Mutating an antibody against an acyl carrier protein

The target is an acyl carrier protein from Oscillospiraceae, possibly one domain of it, and the binder is an antibody Fv. All structures here are models, and every effect on binding comes from computation rather than experiment.

Target sequence: MSVEEIFQTMSELVAEQFAMEPAEVTMDTSFEEDLGADSVDLVDLVMAMEEEFEVGEIQEEDLKTLKTVGDAVNYIASKVKS

Starting design: VH: EVQLVQSGAEVKKPGASVKVSCKASGYRSRPYIMYWVRQAPGQGLEWIGEIISLNGETNFNEKFKSRATLTVDTSTSTAYLELSSLRSEDTAVYYCARGSGLAYWGQGTLVTVSS VL: DIQMTQSPSSLSASVGDRVTITCKASQNISYELAWFQQKPGKAPKGLIRSASILLSGVPSRFSGSGSGTDFTLTISSLQPEDFATYYCQQSYSDSLTFGQGTKVEIK

Modelled complex:
Amino acid sequence: MSVEEIFQTMSELVAEQFAMEPAEVTMDTSFEEDLGADSVDLVDLVMAMEEEFEVGEIQEEDLKTLKTVGDAVNYIASKVKS
Amino acid sequence: EVQLVQSGAEVKKPGASVKVSCKASGYRSRPYIMYWVRQAPGQGLEWIGEIISLNGETNFNEKFKSRATLTVDTSTSTAYLELSSLRSEDTAVYYCARGSGLAYWGQGTLVTVSS
Amino acid sequence: DIQMTQSPSSLSASVGDRVTITCKASQNISYELAWFQQKPGKAPKGLIRSASILLSGVPSRFSGSGSGTDFTLTISSLQPEDFATYYCQQSYSDSLTFGQGTKVEIK
């Protein structure tokens, strides 16, 4: 999958979870600052990411580095292409 | 948009069990957390518990923990609440909800418990 | 359990009025608070999550503010369709709790 395809799917996941429109999501969208995500929201989103992209369990140390939608997209891109 | 469709109204006797279904209709089957909330007639909202669809892990309001069972069938995108040993005080509308901040709600299922 | 206390329990207002409903938590819940609208005979409808974030499709006359223990729902110009009961709810603890509700009646 291209980065563009990953971003489109990621935007749909985020929009569904947070009750917003996919078009409101950008690579710079911050989970905490823009979406008000708490730890439960992030667990919920991560489960959706793991299932949708088939990347296996995302380790806690990697999860801590994912602050924006772009971080998540780039993380998935690194796992899918490798 | 996410739409949650619940099973129809039920009338039960004290001591019986009831099983309420909640089907997510939409285009994608994705992991989610499903919340269950009830509302007795003329009363406020009371959280029952939640279930993680992916692994079946649950968290319950202690009030219901001994009598409530939450399950999911991921193949049909359907979550279930079963409440056993029913009492008249369990008469309520039962709701499923999901999403951040419980953004999405089912239409509700009236359960009436009467002798 | 974290108690959520709403004020007032009920109010009457005219179309066009600014309406303010408060919700107080018995302990610090950061910003983990949601607001719901419920009309008679209907399911609750989400309005605001994370104290201040308006959900998709909710009119912009609704807004939320606050953090910690004191939270406010504001309707800037009350409309006839806003007759309903409003609930706050915290998700900070493992045991979710709701406020007792505020009934808004149109004069």
């Amino acid at each position: 999958m291209s980065v563009e395809e990953i971003f489109q799917t990621m935007s749909e996941l985020v929009a569904e979870q947070f009750a917003m429109e996919p078009a409101e999501v950008t690579m710079d969208t911050s989970f905490e600052e823009d979406l008000g995500a708490d730890s439960v929201d992030l667990v919920d989103l991560v489960m959706a990411m793991e299932e949708e992209f088939e990347v296996g369990e995302i380790q806690e140390e990697d999860l801590k580095t994912l602050k924006t939608v772009g971080d998540a997209v780039n993380y998935i891109a690194s796992k899918v292409k490798s | 948009e996410v739409q949650l469709v619940q099973s129809g109204a039920e009338v039960k006797k004290p001591g019986a069990s009831v099983k309420v279904s909640c089907k997510a209709s939409g285009y994608r089957s994705r992991p989610y957390i499903m919340y269950w909330v009830r509302q007795a007639p003329g009363q406020g909202l009371e959280w029952i518990g939640e279930i993680i669809s992916l692994n079946g892990e649950t968290n319950f309001n202690e009030k219901f923990k001994s009598r409530a069972t939450l399950t999911v069938d991921t193949s049909t995108s359907t979550a279930y609440l079963e409440l056993s040993s029913l009492r008249s005080e369990d008469t309520a509308v039962y709701y499923c909800a999901r999403g951040s901040g419980l953004a999405y709600w089912g239409q509700g299922t009236l359960v009436t418990v009467s002798s | 359990d974290i108690q959520m206390t709403q004020s007032p329990s009920s109010l009457s207002a005219s179309v066009g009025d600014r309406v303010t409903i408060t919700c107080k938590a018995s302990q610090n819940i950061s910003y983990e608070l949601a607001w719901f609208q419920q009309k008679p005979g209907k399911a609750p409808k989400g309005l605001i999550r994370s104290a201040s974030i308006l959900l998709s499709g909710v009119p912009s006359r609704f807004s939320g503010s606050g953090s910690g223990t004191d939270f406010t729902l504001t309707i800037s110009s009350l409309q006839p369709e806003d007759f309903a009961t409003y609930y706050c709810q915290q998700s900070y603890s493992d045991s979710l709790t709701f406020g007792q509700g505020t009934k808004v009646e149109i004069k």

Residues are numbered sequentially along each chain, not by an antibody scheme. Binder residues are marked heavy or light.

The starting design sits on an acidic, largely helical surface. Heavy Arg28, Arg30 and Arg98 form salt bridges among the target's Glu12, Glu16 and Glu52, while heavy Pro31, Ile52 and Leu54 gather around its Met47. The light chain covers the target's loops near Ala19 and Gly36. Each variant is compared with the parent, the best design so far.

If the parent acquires heavy I52K, which way does binding move? Result: downward, the model predicts. Heavy Ile52, in CDR-H2, rests against the target's Met47, whereas lysine only grazes target Val43 and finds no acidic partner. Heavy Arg30 gains a salt bridge to target Asp44, but the lost hydrophobic contact probably matters more in this parent.

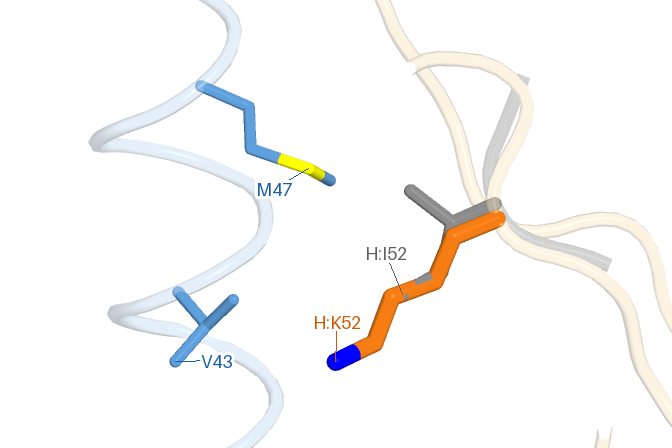
Heavy I52K beside target Val43 and Met47, with the old side chain gray, the new one orange and target residues blue. These views use one predicted model apiece and draw its polar contacts as dashes; the text goes by what most predictions agree on, which may be fewer bonds.

Is binding better after heavy S100G? Result: no, it is predicted to be worse. Glycine keeps this CDR-H3 position's backbone hydrogen bond to target Gln17, but loses the serine's packing on Phe18 and hydrogen bond to Asp41. Light Tyr31, Glu32 and Arg49 also lose contacts, so the small hydroxyl side chain may help seat both chains.

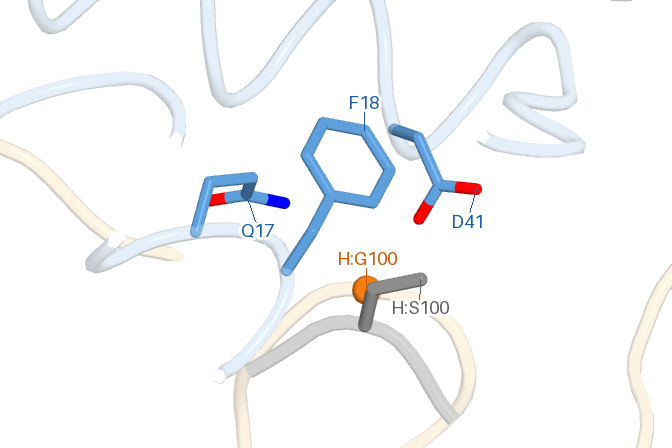
Heavy S100G with target Gln17, Phe18 and Asp41.

Does the light R49Y variant bind more tightly or more loosely than the parent? Result: far more loosely, by prediction. Light Arg49, a framework residue, lies against target Phe18 and hydrogen-bonds to the backbone of Phe18 and Leu35. With tyrosine, the model finds no reliable placement. A rigid ring presumably cannot replace arginine's reach and multiple hydrogen-bond donors.

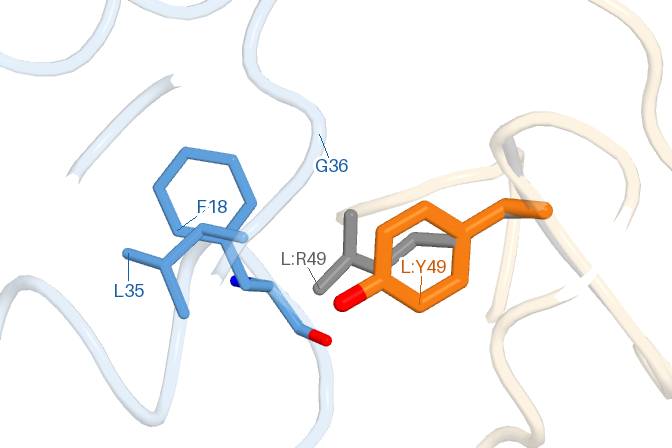
Light R49Y laid onto the parent's pose, with target Phe18, Leu35 and Gly36.

Verdict on heavy I52V? Result: predicted to be neutral. Valine touches target Met47 as isoleucine does, suggesting that the extra carbon is dispensable. The parent stays unchanged.

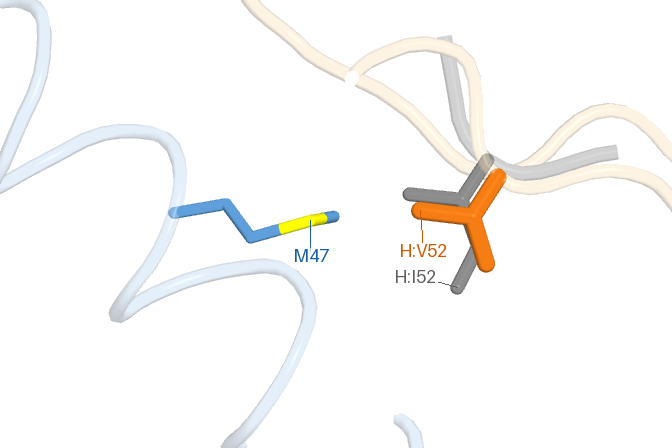
Heavy I52V with target Met47.

Does heavy P31S damage the interface? Result: no, it is predicted to benefit binding. Proline at this CDR-H1 position only packs against target Met47 and Glu51. Serine keeps the Met47 contact and hydrogen-bonds to Glu51 through both side chain and backbone, using donors that proline lacks. Heavy Arg28 and Ser29 gain backbone hydrogen bonds to target Glu16, although heavy Arg30 loses its salt bridge there. This variant becomes the parent.

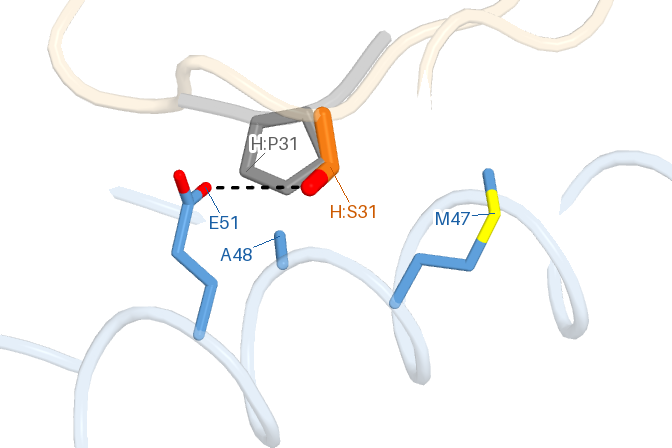
Heavy P31S with target Met47, Ala48 and Glu51.

Suppose the parent takes on heavy L54R: where does binding go? Result: upward, in the model. Like leucine, arginine at this CDR-H2 position lies against target Met47, and it adds a salt bridge to Glu50. A long carbon stem with a charged tip seems well suited to a hydrophobic patch bordered by acid. The mutation is carried forward.

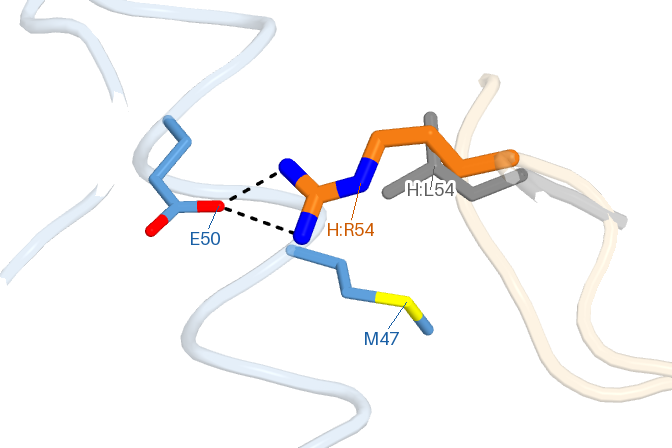
Heavy L54R with target Met47 and Glu50.

Is binding better with heavy R30H, or not? Result: not better; the prediction is about the same. In the current parent, heavy Arg30 packs against target Glu51 and forms a salt bridge with it. Histidine keeps the packing and has a backbone hydrogen bond instead, so that charge pair appears replaceable. Arginine stays.

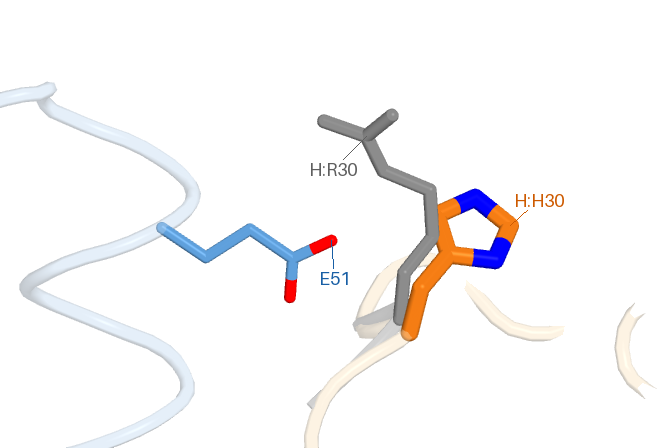
Heavy R30H with target Glu51.

Would heavy S29Y tighten or loosen binding? Result: loosen it, according to the model. Heavy Ser29, in CDR-H1, makes a backbone hydrogen bond to target Glu16. Tyrosine gives that up and spreads across target Leu13, Glu16, Ala48 and Glu51. The added contact does not help, perhaps because the bulk disturbs how the loop sits.

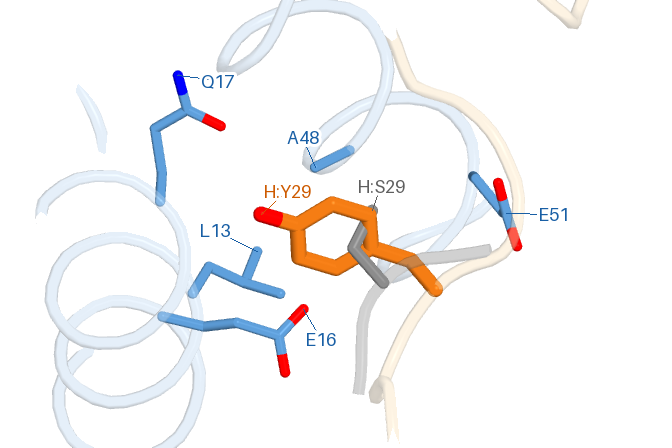
Heavy S29Y with target Leu13, Glu16, Gln17, Ala48 and Glu51.

What is the verdict on heavy G26P? Result: detrimental, as computed. Heavy Gly26 only brushes target Glu16, and proline makes no lasting contact, while heavy Tyr104 stops packing on Glu16. Direct contacts explain little here; proline may restrict a backbone shape that CDR-H1 needs.

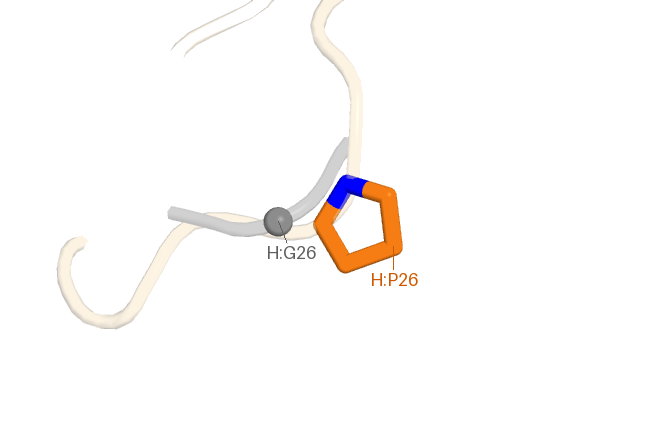
Heavy G26P, with no target residue close enough to be drawn.

Does light Y31R harm the interface? Result: no, predicted binding holds. Light Tyr31, in CDR-L1, rests on target Gly36 and hydrogen-bonds to the backbone of Ala37. Arginine loses both and scarcely reaches the target's Glu32. The contacts do not explain why this costs so little. The parent keeps tyrosine.

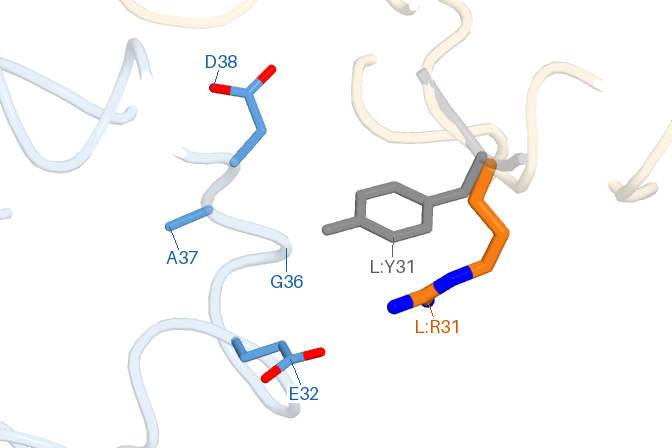
Light Y31R with target Glu32, Gly36, Ala37 and Asp38.

If heavy Y32K and heavy S100E arrive together, which way does binding move? Result: sharply downward, by prediction. In the parent, heavy Tyr32 skims target Asp44 and Met47, and heavy Ser100 engages Gln17, Phe18 and Asp41. The variant has no dependable modelled position. A glutamate beside Asp41 could be repelled, but neither mutation is tested alone, so the blame cannot be assigned.

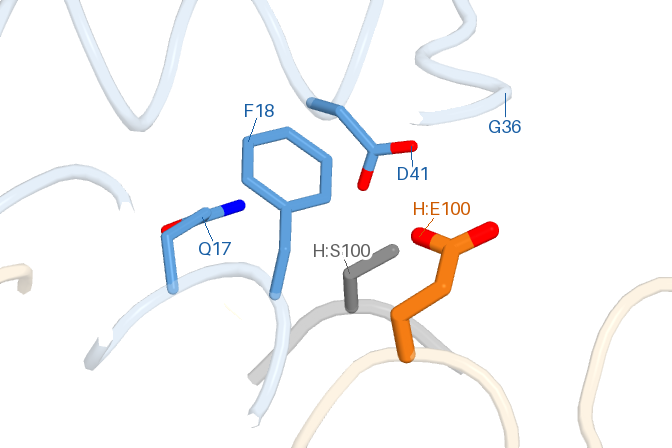
Heavy S100E with target Gln17, Phe18, Gly36 and Asp41.

Does binding improve after heavy R28L? Result: no, it is predicted to stay about level. Leucine drops arginine's salt bridges to target Glu12 and Glu52, yet retains the packing on Glu12 and Leu13 and the backbone hydrogen bond to Glu16. Those retained contacts may be what this CDR-H1 position mainly supplies. The mutation is not adopted.

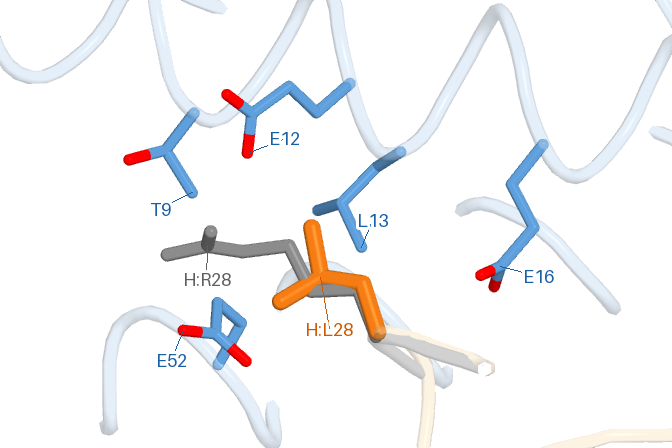
Heavy R28L with target Thr9, Glu12, Leu13, Glu16 and Glu52.

With heavy I52K and heavy N55Y together, is binding tighter or looser? Result: tighter, the model predicts. Heavy Asn55, in CDR-H2, has no stable contact, but tyrosine lies against target Met47 and Glu50 and hydrogen-bonds to Glu50. Heavy Lys52 now packs on both Val43 and Met47. Heavy Ile33 gains a backbone hydrogen bond to target Asp44, while heavy Ser31 loses its own to Glu51. I52K alone fared worse in an earlier parent, so its effect may depend on its neighbours, and the credit cannot be divided. Both mutations are carried forward.

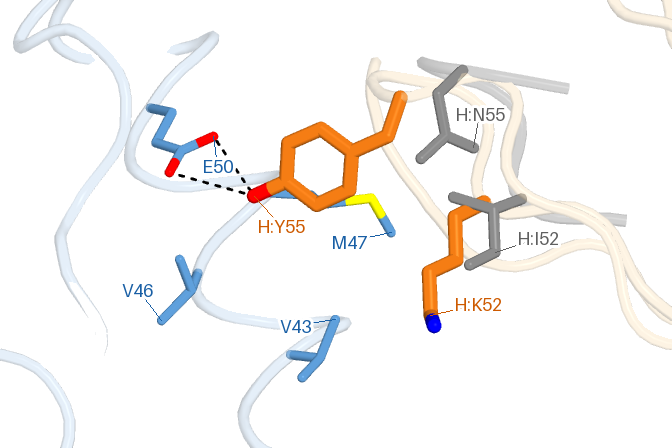
Heavy N55Y and I52K with target Val43, Val46, Met47 and Glu50.

Verdict on heavy R28N plus heavy R54K? Result: predicted to be detrimental. Heavy Asn28 hydrogen-bonds to target Glu16 but lacks the arginine's salt bridges and its packing on Leu13, a contact that leucine preserved. Heavy Lys54 holds on to target Met47 and Glu50 but misses Glu51, with which Arg54 also pairs in this parent. Heavy Arg30 switches its salt bridge from Glu51 to Glu52. Either mutation, or both, could be responsible.

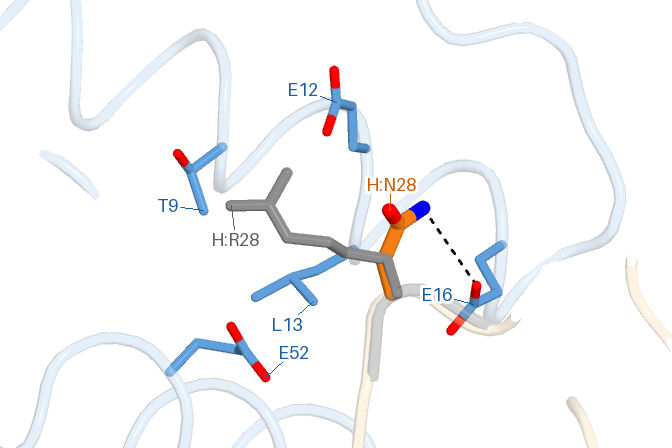
Heavy R28N with target Thr9, Glu12, Leu13, Glu16 and Glu52.

Is the interface hurt by heavy S29R? Result: yes, predicted binding suffers. Arginine keeps serine's backbone hydrogen bond to target Glu16 and adds a salt bridge to Asp44, a hydrogen bond to Gln17 and packing that extends to Leu13 and Ala48. These contacts do not account for the decline. Since tyrosine also fared worse, the position may simply prefer a small side chain.

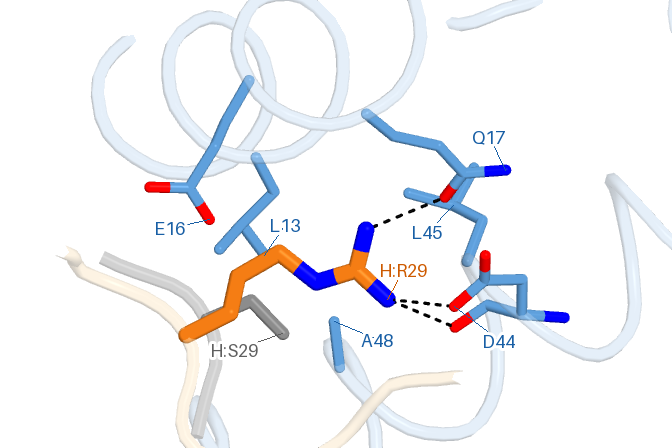
Heavy S29R with target Leu13, Glu16, Gln17, Asp44, Leu45 and Ala48.

Should the parent acquire heavy Y55T, where does binding head? Result: far downward, in the prediction. Threonine makes no lasting contact, losing tyrosine's packing on target Met47 and Glu50 and its hydrogen bond to Glu50. It is probably too short to reach them. This single mutation supports a major role for heavy Tyr55, at least alongside heavy Lys52.

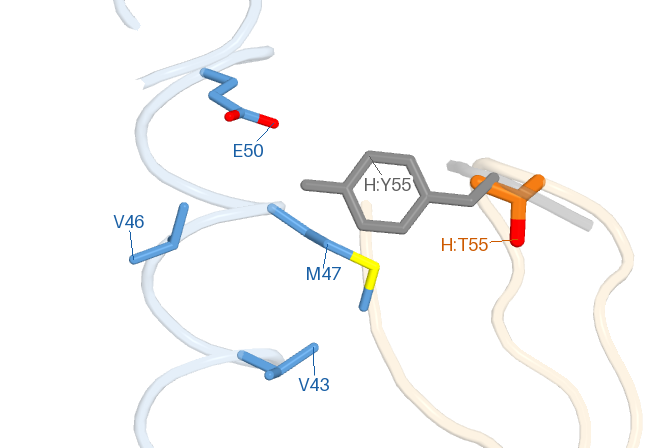
Heavy Y55T with target Val43, Val46, Met47 and Glu50.

The best design overall carries heavy P31S, I52K, L54R and N55Y, with the light chain unchanged. It is predicted to bind far better than the starting design, and its interface is modelled with confidence.

Final design: VH: EVQLVQSGAEVKKPGASVKVSCKASGYRSRSYIMYWVRQAPGQGLEWIGEIKSRYGETNFNEKFKSRATLTVDTSTSTAYLELSSLRSEDTAVYYCARGSGLAYWGQGTLVTVSS VL: DIQMTQSPSSLSASVGDRVTITCKASQNISYELAWFQQKPGKAPKGLIRSASILLSGVPSRFSGSGSGTDFTLTISSLQPEDFATYYCQQSYSDSLTFGQGTKVEIK

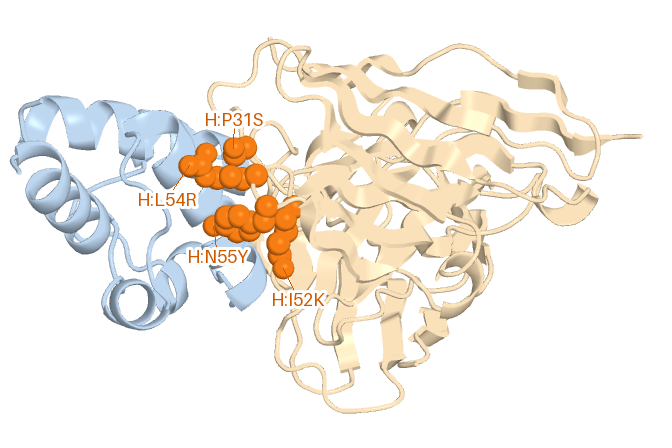
The whole final complex, with the target pale blue, the binder pale orange and side chains that differ from the start as orange spheres.

What, then, does this target want from a binder? The predictions favor covering its Met47 with side chains that also engage the neighbouring Glu50 and Glu51: serine at heavy 31, arginine at heavy 54 and tyrosine at heavy 55. Heavy 52 appears to need contact with Met47, supplied by isoleucine, valine or, in the final setting, lysine. Near target Phe18, the predictions favor keeping light Arg49 for its hydrogen bonds to the target's backbone, and heavy Ser100 for its hydrogen bond to Asp41.

They disfavor bulky residues at heavy 29, proline at heavy 26, glycine at heavy 100, tyrosine at light 49, threonine at heavy 55, and the pairs heavy Y32K with S100E and heavy R28N with R54K. Despite the acidic surface, positive charge alone is a poor guide: the salt bridges at heavy 28 and 30 can each be given up at little predicted cost, and a new one at heavy 29 comes with weaker predicted binding.